The target is a CobW C-terminal domain-containing protein from Deinococcus.

Target sequence: MISVSRTSALSTPNRRKSFTLEADQCLSLWGWQALTERIVTRPGHVLRVKGHLSLDAHPERLLVQAVRDVMTIEPTGQPRDNTCQLVVIGRDLNPSEEREFFARALTFQPSNPLARTGVAAER

Starting binder sequence: MSNFEEVLERLGLYMNELFSELQDEEFGPEEFREALKEFKADYKEMEKDLSGEKRKKVRRQVRNFMQLVMIFFRFRFGREEEEEEE

In silico complex, binder last:
């Protein structure tokens, strides 16, 4: 009697993916916050990020690097060019989902000051 | 909904408020430094009941936030604040 064996999970190829988030516009401050939170809460998914950002509220081009859930950002001293380009390397990431998130984050803003304070919603 | 996710949401709302204050021309460096002091005390209170691993993540998000805030602060308030630290 020959036992039926499943395809081994060990035969799964490397799931690391490299893709680029790009925009020909600035990222909002609130979008920056959402992006960093997404990285911090998904350990092991984002392995490395490298690139640059232009933020709406800051006139300098910003250099961004991340390794796992630690991100650094620093000014380049050059004027922003109103573009963003981030190369992302990660595991178990869907590039379409990440690009869709990034596209929304570009213009993310708090639209309701009462919701932002959170007092009534926290009851 | 974990307590951790609630803490991150509250932290995010708080940080958004600070960014709004940084954009407010009526806020000077003294008022902003006081707001940062209050923020630092408040996030530590928010993280009190979290496990050590989850507190690390909160602190990393705060660090990400503070890096950007200090870039904005130095640019807006300039070299005068750097000299005053001495």
């Amino acid at each position: 009697m020959i036992s039926v064996s499943r395809t081994s999970a060990l035969s799964t190829p490397n799931r690391r993916k490299s893709f680029t988030l790009e925009a020909d516009q600035c990222l909002s401050l609130w979008g920056w916050q959402a992006l960093t939170e997404r990285i911090v809460t998904r350990p092991g998914h984002v392995l490395r990020v490298k690139g640059h950002l232009s933020l709406d509220a800051h006139p300098e081009r910003l250099l961004v690097q991340a390794v796992r859930d630690v991100m650094t950002i620093e000014p380049t001293g050059q004027p922003r060019d109103n573009t963003c380009q981030l190369v992302v390397i990660g595991r178990d990431l869907n590039p379409s989902e990440e690009r869709e998130f990034f596209a929304r984050a570009l213009t993310f803003q708090p639209s309701n000051p009462l919701a932002r304070t959170g007092v009534a919603a926290e009851r | 909904m974990s307590n951790f996710e609630e803490v991150l949401e509250r932290l995010g709302l708080y940080m958004n408020e600070l960014f709004s204050e940084l954009q407010d021309e009526e806020f000077g460096p003294e008022e902003f430094r006081e707001a940062l002091k209050e923020f630092k005390a408040d996030y530590k209170e928010m993280e009190k009941d979290l496990s050590g691993e989850k507190r690390k993540k909160v602190r990393r998000q705060v660090r990400n936030f503070m890096q950007l805030v200090m870039i904005f602060f130095r640019f807006r308030f300039g070299r005068e604040e750097e000299e005053e630290e001495e």

All structures, and all judgments of whether binding rises, falls or holds, are computed rather than measured.

The first mutant combines Q67A, I71V and F75D in the binder's third helix. Q67 hydrogen-bonds to the target's backbone at M71 and I73, I71 rests against target residues H58, I73, E74 and P75, and F75 covers the target's H58, P59 and E60. The predicted effect on binding, judged against the starting design, is a reduction. Alanine cannot make the side-chain hydrogen bonds, valine retains only H58 and P75, and aspartate loses E60. The binder's N64 gains a bond to the target's M71 backbone, apparently too little to compensate. The starting design remains the incumbent.

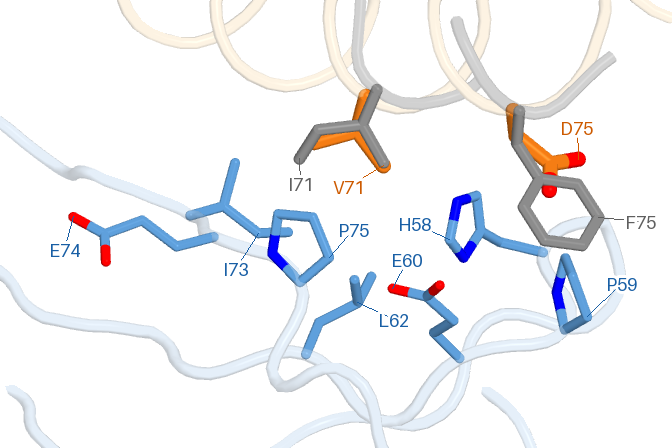
I71V and F75D near target H58, P59 and P75, with old side chains in gray, new ones in orange and target residues in blue. These views use one predicted model apiece and draw its polar contacts as dashes; the text counts only contacts that most of the models share.

F19L and L68K alter binder residues that lie against the target's L29 and its W32 and L55, respectively. Our model estimates that the pair greatly diminishes binding. No reliable complex emerges, so there are no new contacts to read, but burying a lysine's charge among nonpolar side chains is a plausible cost.

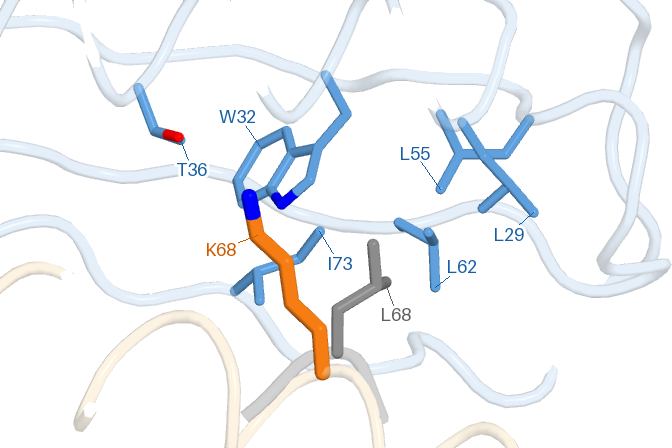
L68K, laid onto the earlier pose, near target W32 and L55.

The next mutant carries F4Q, I71M and F72Y. F4 touches the target's T41, I71 sits between its H58 and P75, and F72 meets its A57 and H58. For this binder, the combination is predicted to hinder binding severely. Its placement is uncertain, and although each mutation changes the shape or polarity of a hydrophobic contact, none can be singled out.

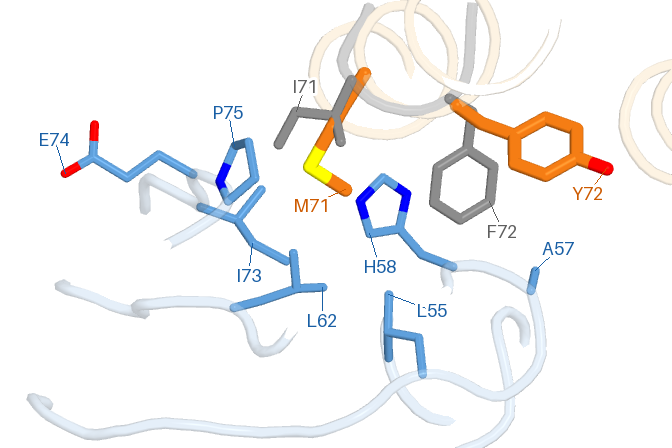
I71M and F72Y near target A57, H58 and I73.

E17R changes a position without a stable target contact, while the accompanying F19S and I71K replace the residues against the target's L29 and its H58–P75 patch. Predicted affinity following these mutations turns out far lower, and the model cannot settle on a complex. Exchanging hydrophobic anchors for a small polar group and a charge probably removes much of the nonpolar interface.

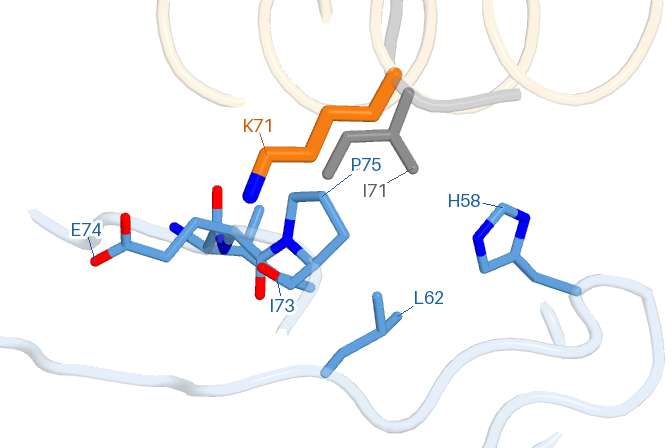
I71K, laid onto the earlier pose, near target H58, I73 and P75.

L8F and G12Q lie in the first helix, where L8 contacts the target's E37 and G12 grazes its Q33. Their computed effect on binding is roughly neutral. F8 reaches the target's T41 as well as E37, and Q12 hydrogen-bonds to E37, but the binder's F4 loses T41. Gains and losses may simply cancel, and the incumbent stands.

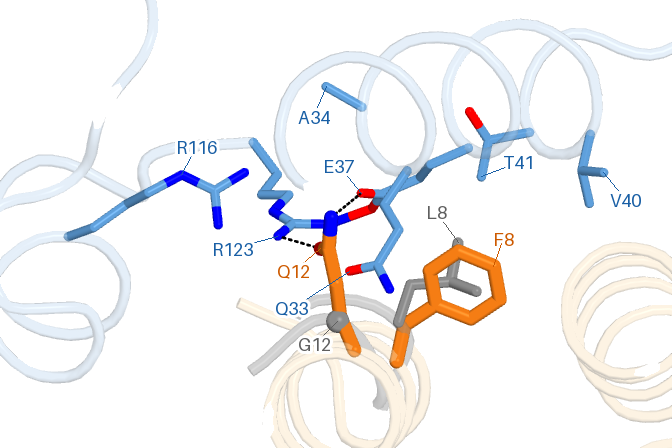
L8F and G12Q near target Q33, E37 and T41.

F4Y, E9D, L13F and F75V arrive together. F4 touches the target's T41 and F75 its H58–E60 stretch, whereas E9 and L13 have no lasting partner. Our model estimates that the set sharply diminishes binding. Without a trustworthy pose, contacts cannot explain this, although valine offers less surface than phenylalanine and is less suited to a helix.

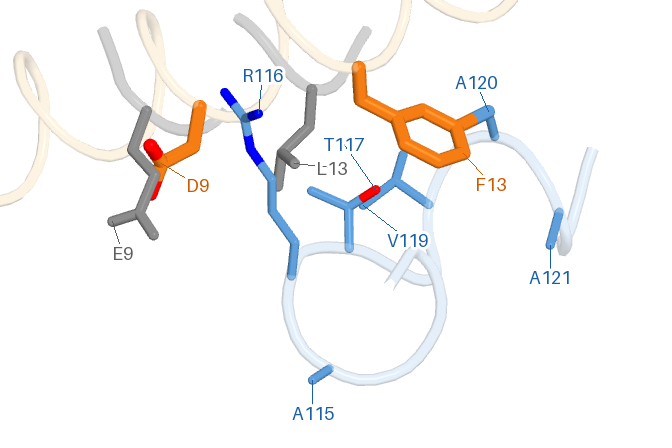
L13F and E9D near target A115, R116 and A120.

L13Y is paired with N16Q. L13 makes no consistent contact, while N16 leans on the target's W30 and hydrogen-bonds to it. For this binder, the pair is predicted to help binding, and the mutant becomes the incumbent. Y13 brushes the target's S111, and Q16 stays against W30 without the hydrogen bond. In the third helix, N64 gains the target's W32 and M71, and I71 gains its L62. The benefit may therefore come from a better seating of the whole binder.

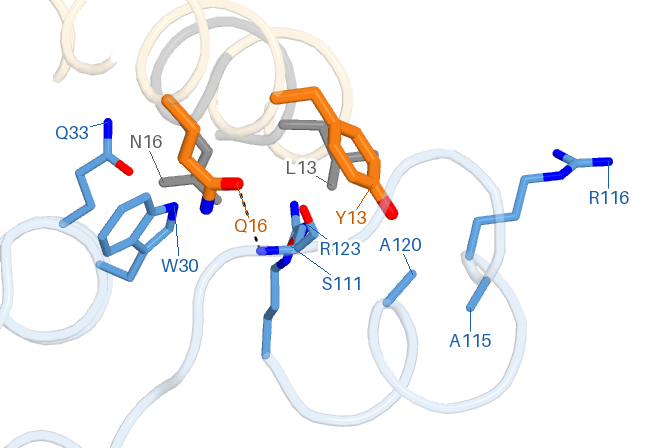
N16Q and L13Y near target W30, Q33 and S111.

L8V and L68R are made on this new background, where L8 only skims the target's E37 and T41 and L68 still meets its W32 and L55. Predicted affinity turns out much lower, with no dependable complex. The parallel with L68K suggests that this nonpolar site rejects a long, positively charged side chain, though neither mutation is tested alone.

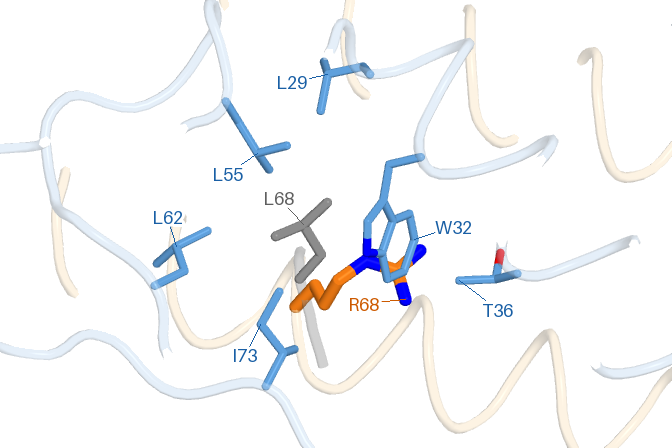
L68R, laid onto the earlier pose, near target W32 and L55.

Another mutant combines F19Q, N64F, Q67Y and I71E. F19 contacts the target's L29, N64 its W32, T36 and M71, Q67 the backbone of its strand at M71 and I73, and I71 the patch around its H58. The predicted effect on binding, judged against the incumbent, is a large reduction. No convincing pose is found. Polar groups replace hydrophobic anchors while rings replace amides, which probably mismatches the surface in several places.

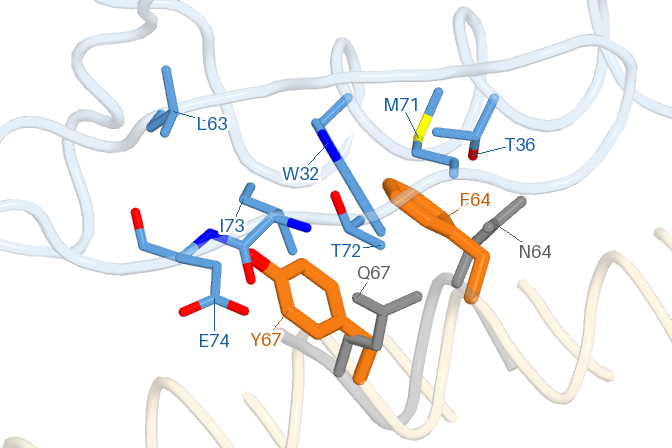
N64F and Q67Y, laid onto the earlier pose, near target T36, M71 and I73.

E17D, K56R, R60M and L68T come next. E17 and K56 lack steady partners, R60 touches the target's V40 and forms a salt bridge with its D69, and L68 lies against its W32 and L55. Our model estimates that these mutations boost binding, making this the incumbent. M60 gives up the salt bridge for nonpolar contact with the target's V40 and V70. T68 both touches and hydrogen-bonds to W32, and the binder's G12 backbone bonds to the target's Q33. D17 and R56 remain unengaged. Position 68 thus tolerates polarity, perhaps because threonine is small, uncharged and finds a partner, but the credit cannot be divided.

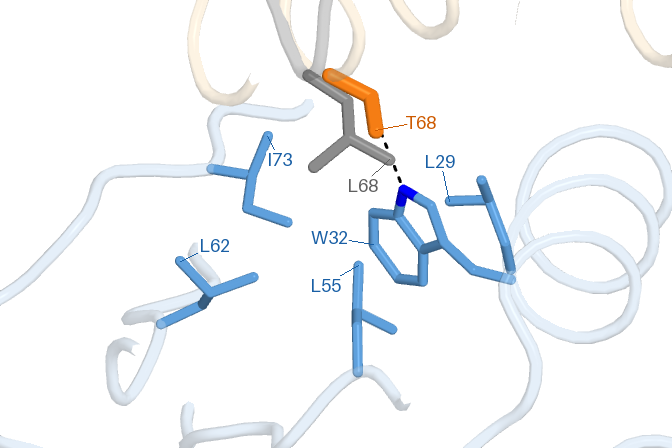
L68T near target L29, W32 and L55.

L8K, Q16T and F75H replace residues that respectively graze the target's E37 and T41, rest on its W30 and cover its H58–E60 stretch. For this binder, they are predicted to hinder binding greatly. K8 hardly reaches E37, T16 leaves W30 for the target's P110, and H75 loses E60. Hydrogen bonds from the binder's G12 to Q33 and Q61 to T36 also vanish, suggesting a looser hold on the target's helix.

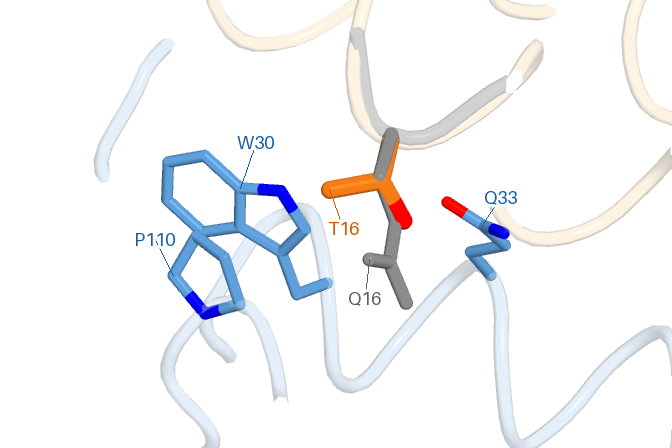
Q16T near target W30, Q33 and P110, with the old binder laid onto the new pose.

Q23R, Q61L, N64S and F72Y follow. Q23 is at the fringe of the target's L29 and A57, Q61 hydrogen-bonds to its T36 and the backbone of Q33 and E37, N64 touches its T36, and F72 meets its L29, L55, A57 and H58. Predicted affinity turns out lower. R23 gains a salt bridge to the target's D56, Y72 bonds to that residue's backbone, and S64 shifts to the target's M71. However, L61 cannot reproduce glutamine's hydrogen bonds, and the binder's Q67 loses its bond to M71. These losses probably outweigh the additions.

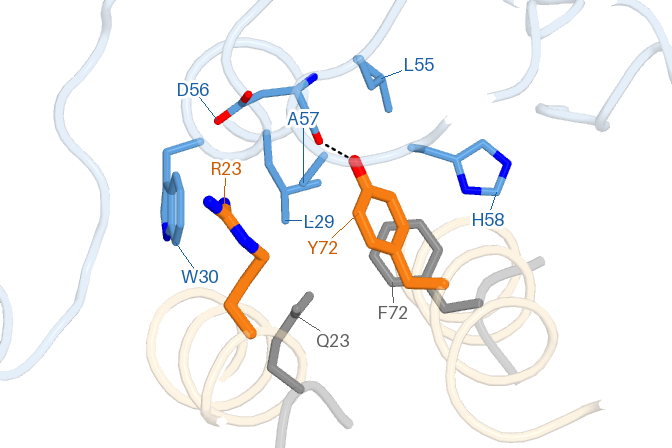
F72Y and Q23R near target W30, D56 and A57.

L8R and Q16M revisit the light contact with the target's E37 and T41 and the contact with its W30. Their computed effect on binding is a large reduction. R8 forms a salt bridge with E37 and M16 touches both W30 and the target's P110, yet the binder's G12 and M15 let go of Q33, and its Q61 no longer nestles against T36. Attractive local contacts may come at the expense of the fit along the helix.

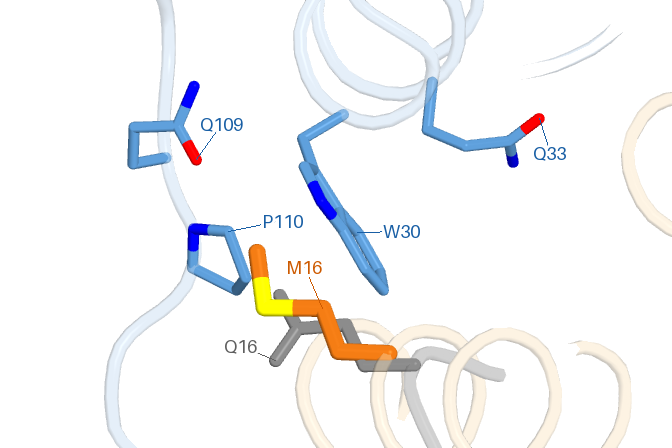
Q16M near target W30, Q33 and P110.

Q67E and F75M change the amide bonded to the target's M71 and I73 backbone and the ring over its H58–E60 stretch. Our model estimates that they diminish binding. E67 only skirts the strand, and M75 loses E60. Glutamate, unlike glutamine, cannot donate a hydrogen bond to a backbone carbonyl, which may explain the loss despite new bonds from the binder's N64 to the target's D69 and M71.

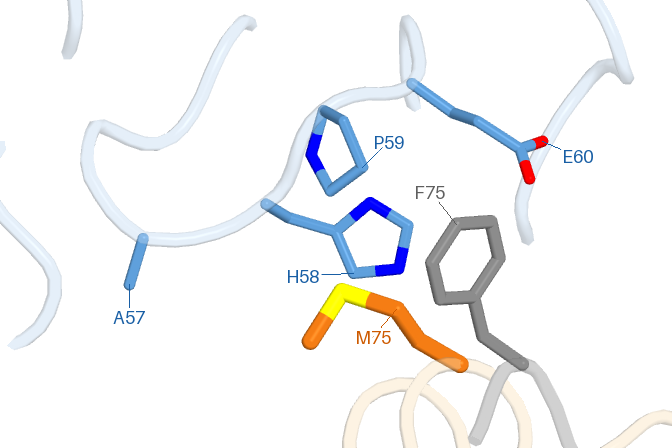
F75M near target H58, P59 and E60.

Q16G and F19L alter the neighbors of the target's W30 and L29, respectively. For this binder, the pair is predicted to hinder binding. L19 reaches the target's L29, W30 and Q33, but G16 scarcely meets W30 and the bond from the binder's G12 to Q33 disappears. Glycine, which removes the side chain and tends to destabilize helices, is the likelier cause.

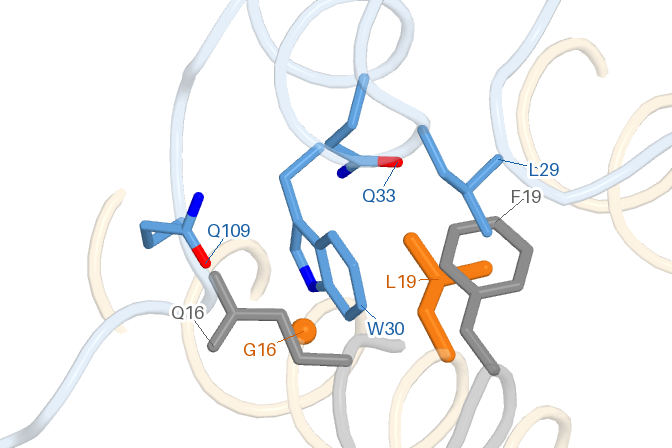
F19L and Q16G near target L29, W30 and Q33.

L8M, Y14D and F72L are tried together. L8 lightly touches the target's E37 and T41, Y14 has no regular partner, and F72 meets its L29, L55, A57 and H58. Predicted affinity turns out higher, and the mutant becomes the incumbent. M8 settles against E37, D14 stays unengaged, and L72 keeps all its neighbors except L55. The binder's Q16 gains a backbone hydrogen bond to the target's W30. Flexible methionine and smaller leucine may let the helices seat more closely, though neither effect is isolated.

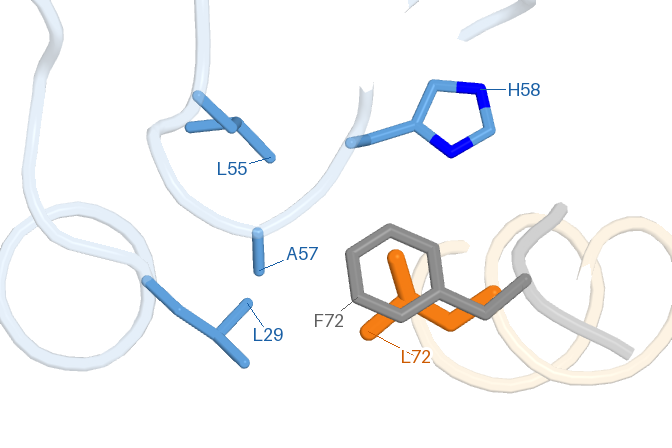
F72L near target L29, A57 and H58.

This mutant is the best overall, with a confidently modelled interface and much better predicted binding than the start. It carries L8M, L13Y, Y14D, N16Q, E17D, K56R, R60M, L68T and F72L.

Final binder sequence: MSNFEEVMERLGYDMQDLFSELQDEEFGPEEFREALKEFKADYKEMEKDLSGEKRRKVRMQVRNFMQTVMILFRFRFGREEEEEEE

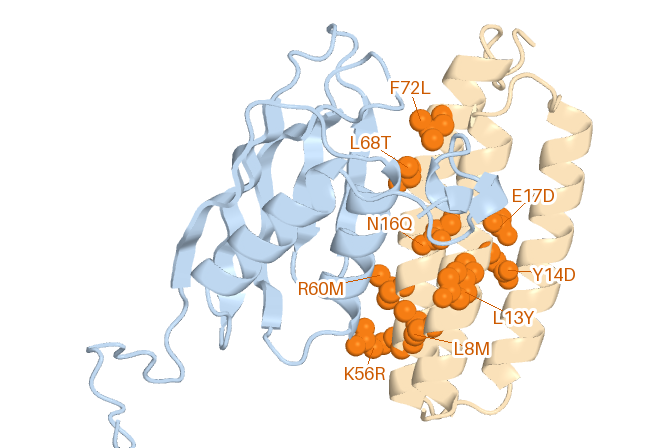
The final complex, with the target in pale blue, the binder in pale orange and side chains that differ from the start as orange spheres.

Although no mutation is tested alone, the predictions favor a hydrophobic cluster of binder F19, I71, L72 and F75 over the target's L29, H58, P59, I73 and P75. They favor glutamines at binder positions 61 and 67, bonded to the target's helix and strand, and at 16, against its W30. Small, uncharged threonine suits position 68 beside the target's W32, while methionines suit 8 and 60, against its E37 and V40. At the rim of the final model, binder Y13, D17 and R56 engage the target's S111, N112 and D69. The predictions disfavor positive charges at binder positions 8 and 68, polar or charged residues at 19 and 71, replacement of F75, and salt bridges gained at the expense of the hydrogen bonds around the target's Q33 and T36.